# Substitutions at the interface of a nanobody with ribosomal protein bS16

The target is the bacterial small ribosomal subunit protein bS16.

Target sequence: MVKIRLTRVGAKNKPAYRIVAMDSREPRDGKHLEILGFYDPKTDPATIQLKEERILYWLSQGAQPTDTVLSILKRYGVWDKFLAMKKSAKSSA

Starting nanobody, numbered sequentially along the chain: QVQLQESGGGLVQAGGSLRVSCAASGRDSRRYIMAWFRQAPGKEREFLAAMNSRGRPVYGDSVRGRFTISRDYAKNSVDLQLDGLRPEDTAVYYCAAYRDDIIATTTSAYSYWGQGTQVTVSS

The two are predicted to dock like this:
């Protein structure tokens, strides 16, 4: 099963995060399938970058976001776009 | 409810400069993140720069050092100074806004959009 999750990067007291697609059997620090975004909470202002098209692709393939990633996707409009894509695919008749 | 109006686009020669402005109106619009994107023909909208409500800027990598974002709280406007313009900077420049503490560089995060202003750079 593919998960979409955060992985911590950066120095011990300068954390930043990647949003990644990875196999759920991998440990938290294990290999990822694709980098889907980057969150830097330490800049002022904090920044978040989302590879929207790649996130939508993995969601369409059944990848499961963690609760934290789902909150991010909802907050920045990606989840609503995914739901709209599902409705369009379903309503072909 | 936020309304955004861009202005300042036009035709300029390569190497020239231009200033585009985005006026914001509506309830609590001063508390919004304000950003500039652009869209060249046949391409997706590209993040250029944003400024949070406290005047702290973020720049996209492709324009760092050439473009400068500024915010005028009295006028409730956000300007983008475009210096060292090149023909590949030709695009429609869009102002966008949303309310958050974190600057997102993806278009889906932005709740309000202006109509765009055309910038054309001739060689």
């Amino acid at each position: 099963m593919v998960k979409i999750r955060l992985t911590r990067v950066g120095a011990k007291n300068k954390p930043a995060y990647r949003i990644v697609a990875m196999d759920s059997r991998e440990p938290r620090d294990g290999k990822h399938l694709e980098i889907l975004g980057f969150y830097d909470p330490k800049t002022d202002p904090a920044t978040i970058q989302l590879k929207e098209e790649r996130i939508l692709y993995w969601l369409s393939q059944g990848a499961q976001p963690t609760d934290t990633v789902l909150s991010i996707l909802k907050r920045y409009g990606v989840w609503d776009k995914f739901l709209a894509m599902k409705k369009s695919a379903k309503s072909s008749a | 409810q936020v309304q955004l109006q861009e202005s300042g686009g036009g035709l300029v020669q390569a190497g020239g400069s231009l200033r585009v402005s985005c006026a914001a109106s509506g309830r609590d619009s001063r508390r919004y993140i304000m950003a500039w994107f652009r869209q060249a023909p046949g391409k997706e909208r590209e993040f250029l720069a944003a400024m949070n409500s406290r005047g702290r800027p973020v720049y996209g990598d492709s324009v760092r050092g050439r473009f400068t974002i500024s915010r005028d709280y009295a006028k409730n406007s956000v300007d983008l100074q475009l210096d060292g313009l090149r023909p590949e900077d030709t695009a429609v420049y869009y102002c966008a806004a949303y309310r958050d503490d974190i600057i997102a560089t993806t278009t889906s995060a932005y709740s309000y959009w202006g109509q765009g202003t055309q910038v054309t750079v001739s060689s």

All structures and changes in binding described here are computed predictions rather than measurements.

1. For asparagine 52 in CDR2 and alanine 104 and threonine 106 in CDR3, all changed to phenylalanine, the model expects binding to fall sharply. Originally, Asn52 grazes target Asp44 and Pro45, Ala104 rests on target Tyr76, and Thr106 touches target Leu50 and hydrogen-bonds to Glu52. The variant cannot be placed reliably, perhaps because the rings crowd the interface. The starting nanobody remains the parent, the design on which further substitutions are made.

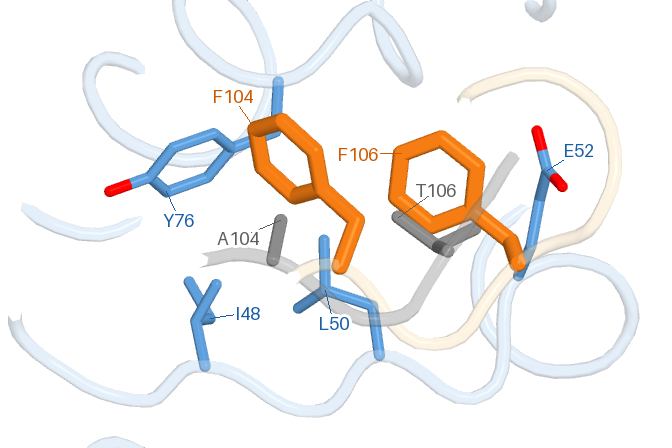
Threonine 106 and alanine 104 to phenylalanine, with old side chains in gray, new ones in orange, and target Ile48, Leu50, Glu52 and Tyr76 in blue. In every panel, a dashed line is a polar contact in that particular model; some don't hold up in repeat predictions, and the text doesn't count them.

2. Changing asparagine 52 to histidine, aspartate 100 to tyrosine and isoleucine 102 to threonine seems to hurt predicted binding severely. In the parent's CDR3, Asp100 forms a salt bridge with target Arg75 and a hydrogen bond to Tyr76, while Ile102 lies against target Tyr39, Ala46, Thr47, Ile48 and Tyr76. No dependable complex emerges. Removing the charge and putting a hydroxyl into a largely nonpolar patch are both plausible causes.

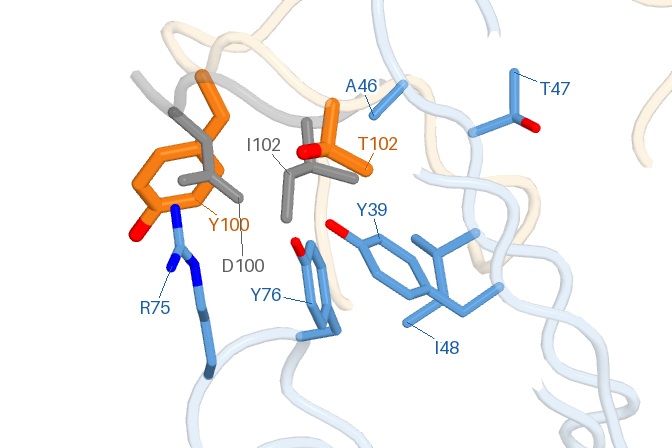
Isoleucine 102 to threonine and aspartate 100 to tyrosine, near target Tyr39, Ile48, Arg75 and Tyr76.

3. With arginine 56 to lysine, isoleucine 103 to leucine and threonine 106 to histidine, the prediction is enhanced binding. Lys56 in CDR2 keeps the salt bridge to target Asp44, and Leu103 keeps the backbone hydrogen bonds to target Ala46 and Ile48. His106 trades threonine's hydrogen bond to target Glu52 for one to the Tyr76 backbone. Binder Thr107 now bonds to Glu52, while Ala104 eases away from Tyr76. Histidine's longer reach may help, although its effect is not isolated. This design becomes the parent.

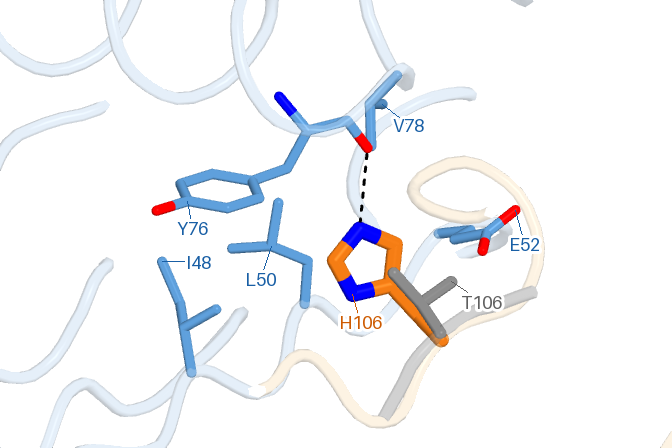
Threonine 106 to histidine, among target Leu50, Glu52, Tyr76 and Val78.

4. Upon changing tyrosine 98 to phenylalanine and isoleucine 102 to valine, the complex is predicted to form less readily. Phe98 in CDR3 settles against target Tyr76, which the tyrosine only brushes. However, the shorter Val102 no longer reaches target Tyr39, and binder Asp100 loses its hydrogen bond to Tyr76. These losses may outweigh the new aromatic contact, and the parent is retained.

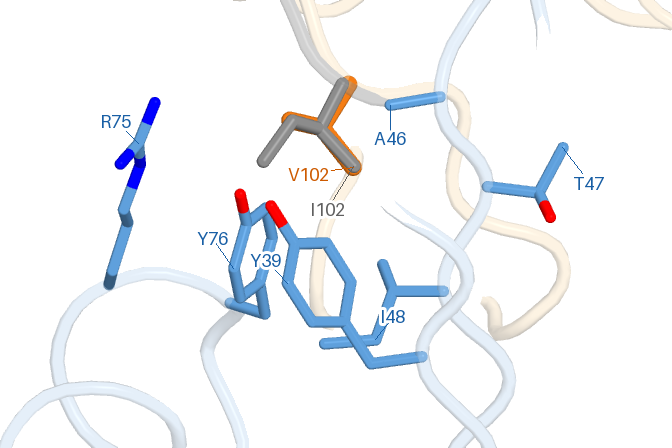
Isoleucine 102 to valine, beside target Tyr39, Ala46, Ile48 and Tyr76.

5. For the variant with lysine 56 to tyrosine, histidine 106 to methionine and alanine 109 to isoleucine, binding is expected to be much weaker than the parent's. No trustworthy arrangement is found. Tyrosine cannot maintain the salt bridge to target Asp44, nor methionine the hydrogen bond to the target's Tyr76 backbone. The parent's Ala109, in CDR3, is bonded backbone to backbone with Tyr76, so a branched side chain may also lack room.

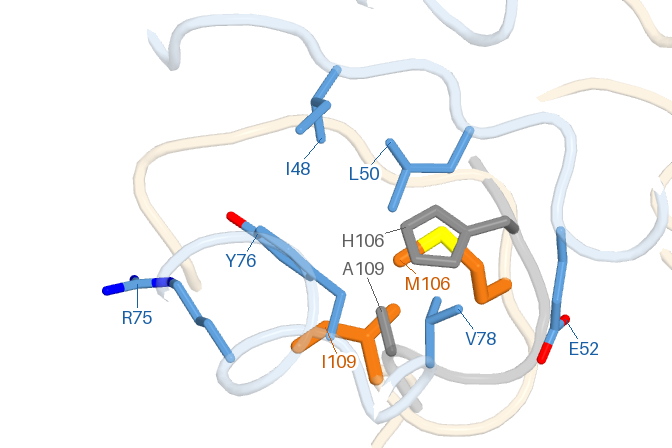
Histidine 106 to methionine and alanine 109 to isoleucine, near target Leu50, Glu52 and Tyr76.

6. For leucine 103 to isoleucine, alanine 104 to threonine and histidine 106 to threonine, the model expects binding to hold. Ile103 preserves leucine's contacts, and Thr104 fits against target Ile48 and Tyr76, hydrogen-bonding to the Ile48 backbone. Meanwhile, binder position 106 loses its bond to Tyr76, Thr105 its backbone bond to Ile48, and Asn52 and Asp100 some packing. Gains and losses appear to cancel, and the parent stays.

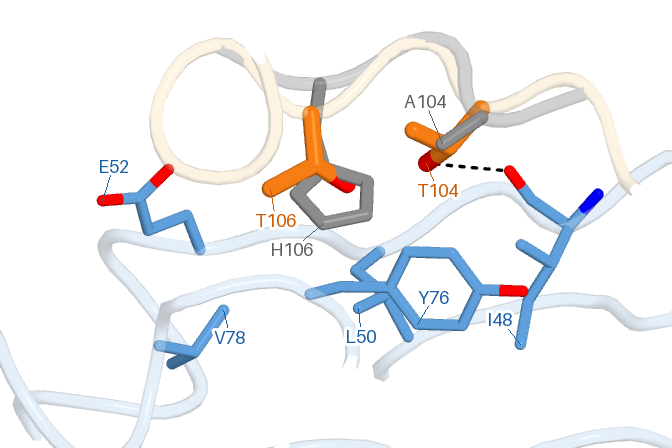
Histidine 106 and alanine 104 to threonine, with target Ile48, Leu50, Glu52 and Tyr76.

7. Changing arginine 54 to lysine, leucine 103 to glycine and serine 108 to asparagine appears to damage modelled binding greatly. In the parent, Arg54 of CDR2 pairs with target Asp44, and Ser108 hydrogen-bonds to target Glu52 while lying against Gly77. The variant has no convincing placement. Glycine may loosen the backbone that pairs with the target's strand, and asparagine may be too large for serine's place.

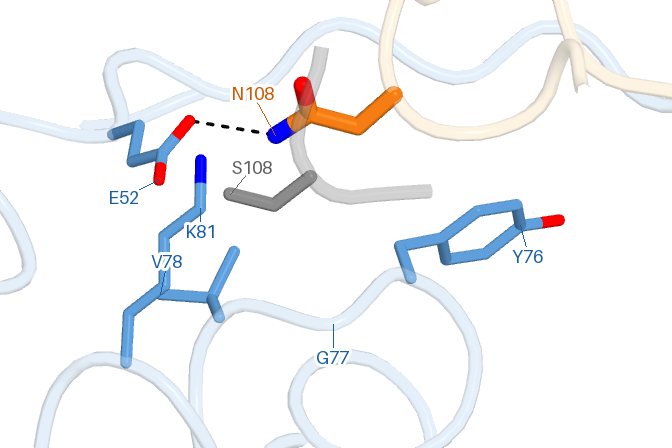
Serine 108 to asparagine, near target Glu52, Tyr76, Gly77 and Lys81.

8. With tyrosine 98 to phenylalanine, isoleucine 102 to valine and leucine 103 to isoleucine, the prediction is improved binding. Phe98 again meets target Tyr76, and Val102 again loses target Tyr39. Binder Asn52 gains a hydrogen bond to target Asp44, while His106 stops leaning on Tyr76. Only Ile103 separates this from design 4, so it accounts for the reversal in this setting. Its contacts match leucine's and do not explain why, though β-branching may favor the extended backbone needed for strand pairing. All three substitutions are carried forward.

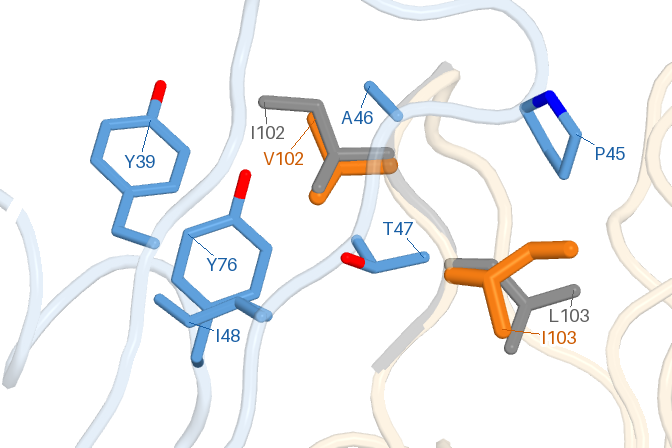
Isoleucine 102 to valine and leucine 103 to isoleucine, along target Pro45, Ala46, Thr47 and Ile48.

9. Upon changing lysine 56 to arginine and valine 58 to leucine, both in CDR2, the complex is predicted to form more readily. In the current parent, Lys56 touches target Asp44 and Pro45 without a salt bridge. Arg56 restores that bridge, perhaps because its broad guanidinium group meets the carboxylate more easily. Leu58 lies on target Thr47, whereas valine lies on Pro45. Either change could supply the gain, and both enter the parent.

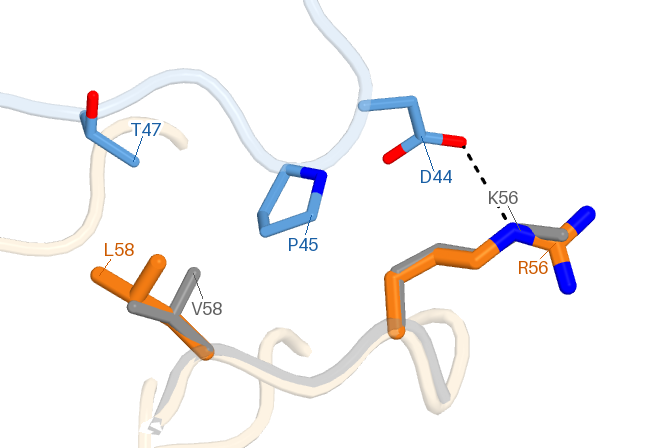
Lysine 56 to arginine and valine 58 to leucine, facing target Asp44, Pro45 and Thr47.

10. For the variant with valine 102 to isoleucine, histidine 106 to isoleucine and alanine 109 to serine, binding is expected to be on par with the parent's. Val102 already reaches target Tyr39 in this parent, so isoleucine finds no new partner. Ile106 still touches target Leu50 and Glu52 but cannot hydrogen-bond to the Tyr76 backbone, although Ser109 does. Binder Ala104 gains contact with Tyr76, while Thr105 and Ser108 lose backbone hydrogen bonds. The substitutions are not adopted.

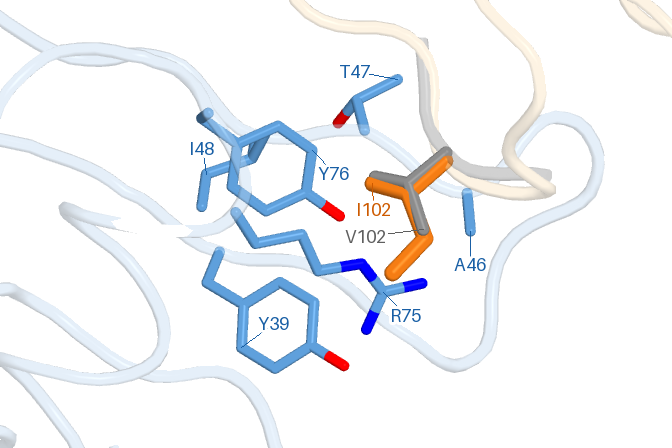
Valine 102 to isoleucine, surrounded by target Tyr39, Ala46, Thr47, Ile48 and Tyr76.

11. For arginine 56 to glutamine and alanine 109 to methionine, the model expects binding to drop steeply. It offers no reliable structure to inspect. As in design 5, the positive charge facing target Asp44 disappears while a larger side chain arrives beside target Tyr76, so the two possible penalties cannot be separated.

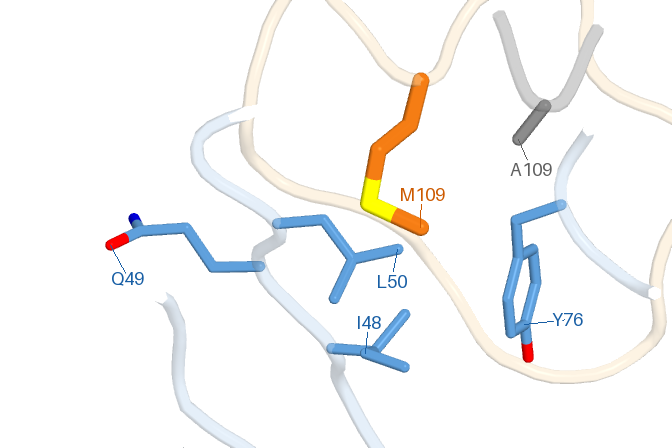
Alanine 109 to methionine, near target Ile48, Gln49, Leu50 and Tyr76.

12. Changing arginine 56 to lysine, aspartate 100 to glycine and threonine 105 to serine seems to hurt predicted binding. Lys56 lacks the salt bridge to target Asp44, and Gly100 gives up target Arg75 and Tyr76. Ser105 retains the backbone bond to target Ile48 but, without threonine's methyl group, no longer touches Gln49. The lost charge pairs are a likely cause, and the parent is kept.

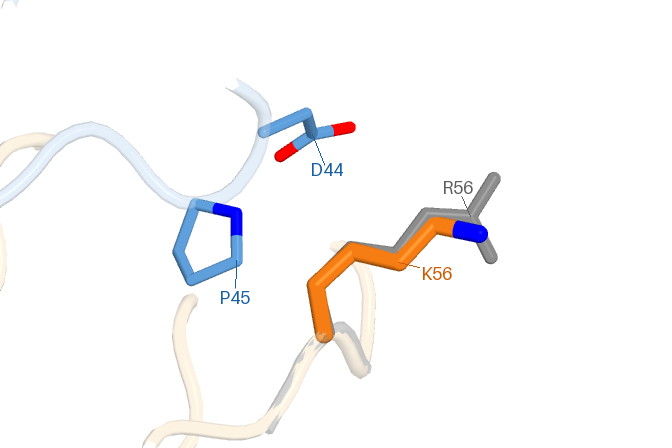
Arginine 56 to lysine, beside target Asp44 and Pro45.

13. With arginine 56 to glycine, aspartate 101 to serine and alanine 104 to asparagine, the prediction is greatly reduced binding. The nanobody finds no well-defined position. In the parent, Asp101 and Ala104 only skim target Ala46 and Ile48, respectively, whereas Arg56 provides packing and a salt bridge to target Asp44. Losing the arginine is the most evident suspect, although the other changes could disturb CDR3.

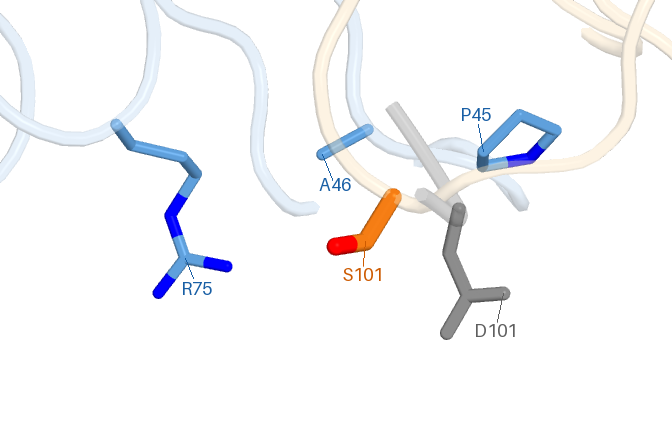
Aspartate 101 to serine, near target Pro45, Ala46 and Arg75.

14. Upon changing leucine 58 to valine, phenylalanine 98 to tyrosine and alanine 104 to serine, the complex is predicted to form far less readily. Local contacts explain little: Val58 touches target Pro45 and Thr47, Tyr98 stays on target Tyr76, and Ser104 remains marginal. Further along CDR3, His106 exchanges target Leu50 and the Tyr76 backbone for a hydrogen bond to Glu52, and binder Ser108 loses its backbone bond to that glutamate. The added hydroxyls may shift the loop.

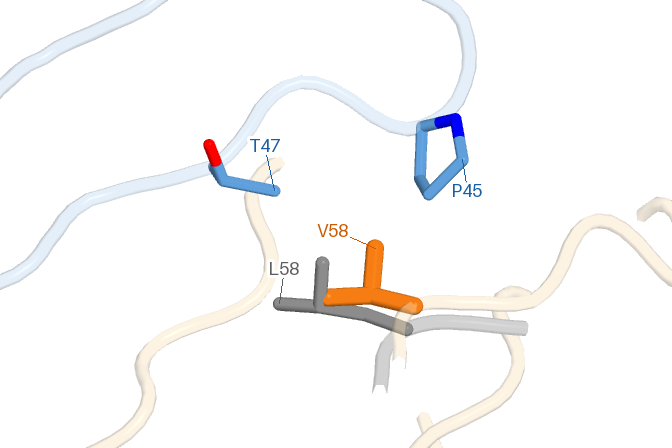
Leucine 58 to valine, against target Pro45 and Thr47.

15. For the variant with isoleucine 103 to phenylalanine, serine 108 to isoleucine and alanine 109 to aspartate, binding is expected to be far weaker than the parent's. Without a credible complex, the reasons are conjectural. Phe103 may crowd target Pro45, Ile108 lacks the hydroxyl that bonds to target Glu52, and Asp109 may be costly to bury against target Tyr76.

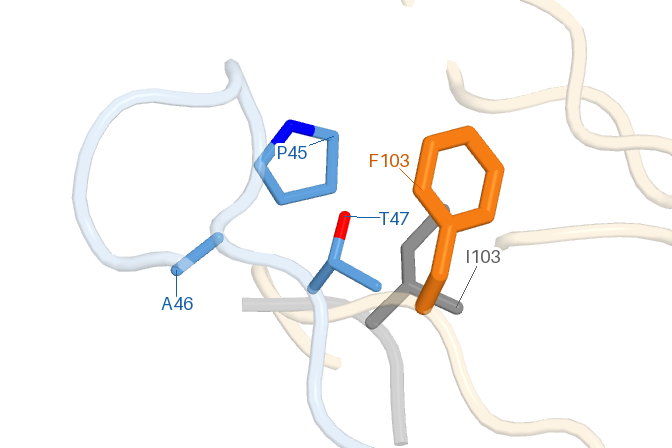
Isoleucine 103 to phenylalanine, next to target Pro45, Ala46 and Thr47.

16. For leucine 58 to phenylalanine, aspartate 100 to glutamine and threonine 105 to leucine, the model expects binding to fall. Phe58 spans target Pro45 and Thr47, Leu105 keeps threonine's contacts, and binder His106 gains a bond to the target's Leu50 backbone. Gln100 still touches target Arg75 and Tyr76 but forms neither salt bridge nor hydrogen bond, and binder Ala109 loses its backbone bond to Tyr76. The additions apparently fail to offset these polar losses, and the parent stands.

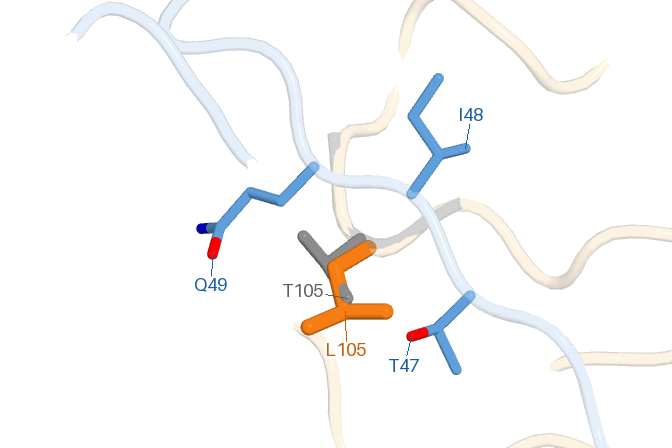
Threonine 105 to leucine, alongside target Thr47, Ile48 and Gln49.

The best design overall is design 9, which has a confidently modelled interface and is predicted to bind far better than the starting nanobody. Its net substitutions are valine 58 to leucine, tyrosine 98 to phenylalanine, isoleucine 102 to valine and threonine 106 to histidine.

Final sequence: QVQLQESGGGLVQAGGSLRVSCAASGRDSRRYIMAWFRQAPGKEREFLAAMNSRGRPLYGDSVRGRFTISRDYAKNSVDLQLDGLRPEDTAVYYCAAFRDDVIATHTSAYSYWGQGTQVTVSS

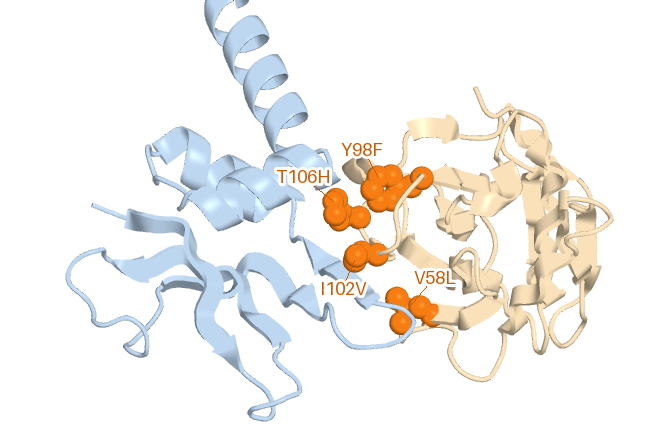
The whole final complex, with the target in pale blue, the binder in pale orange and the side chains that differ from the start as orange spheres.

Against bS16, the predictions favor a CDR3 that pairs its backbone with target Ala46 and Ile48. This segment does best with valine or isoleucine at 102 for the nonpolar patch, isoleucine at 103 (preferred to leucine alongside Phe98 and Val102) and threonine at 105. Around target Arg75, Tyr76 and Glu52, the favored binder has an acidic Asp100, an aromatic Phe98, a small hydrogen-bonding Ser108, and alanine or serine at 109. His106 offers both packing and a hydrogen bond, although threonine and isoleucine appear there in designs that match their parents. In CDR2, the predictions favor arginines at 54 and 56 facing target Asp44, with Asn52 nearby and Leu58 on target Thr47.

The predictions disfavor designs that remove the charge at binder position 56 or 100, put glycine or phenylalanine at 103, enlarge Ser108, or place anything larger than serine at 109. Each of these changes occurs only alongside others, so the warnings reflect patterns across designs rather than isolated effects.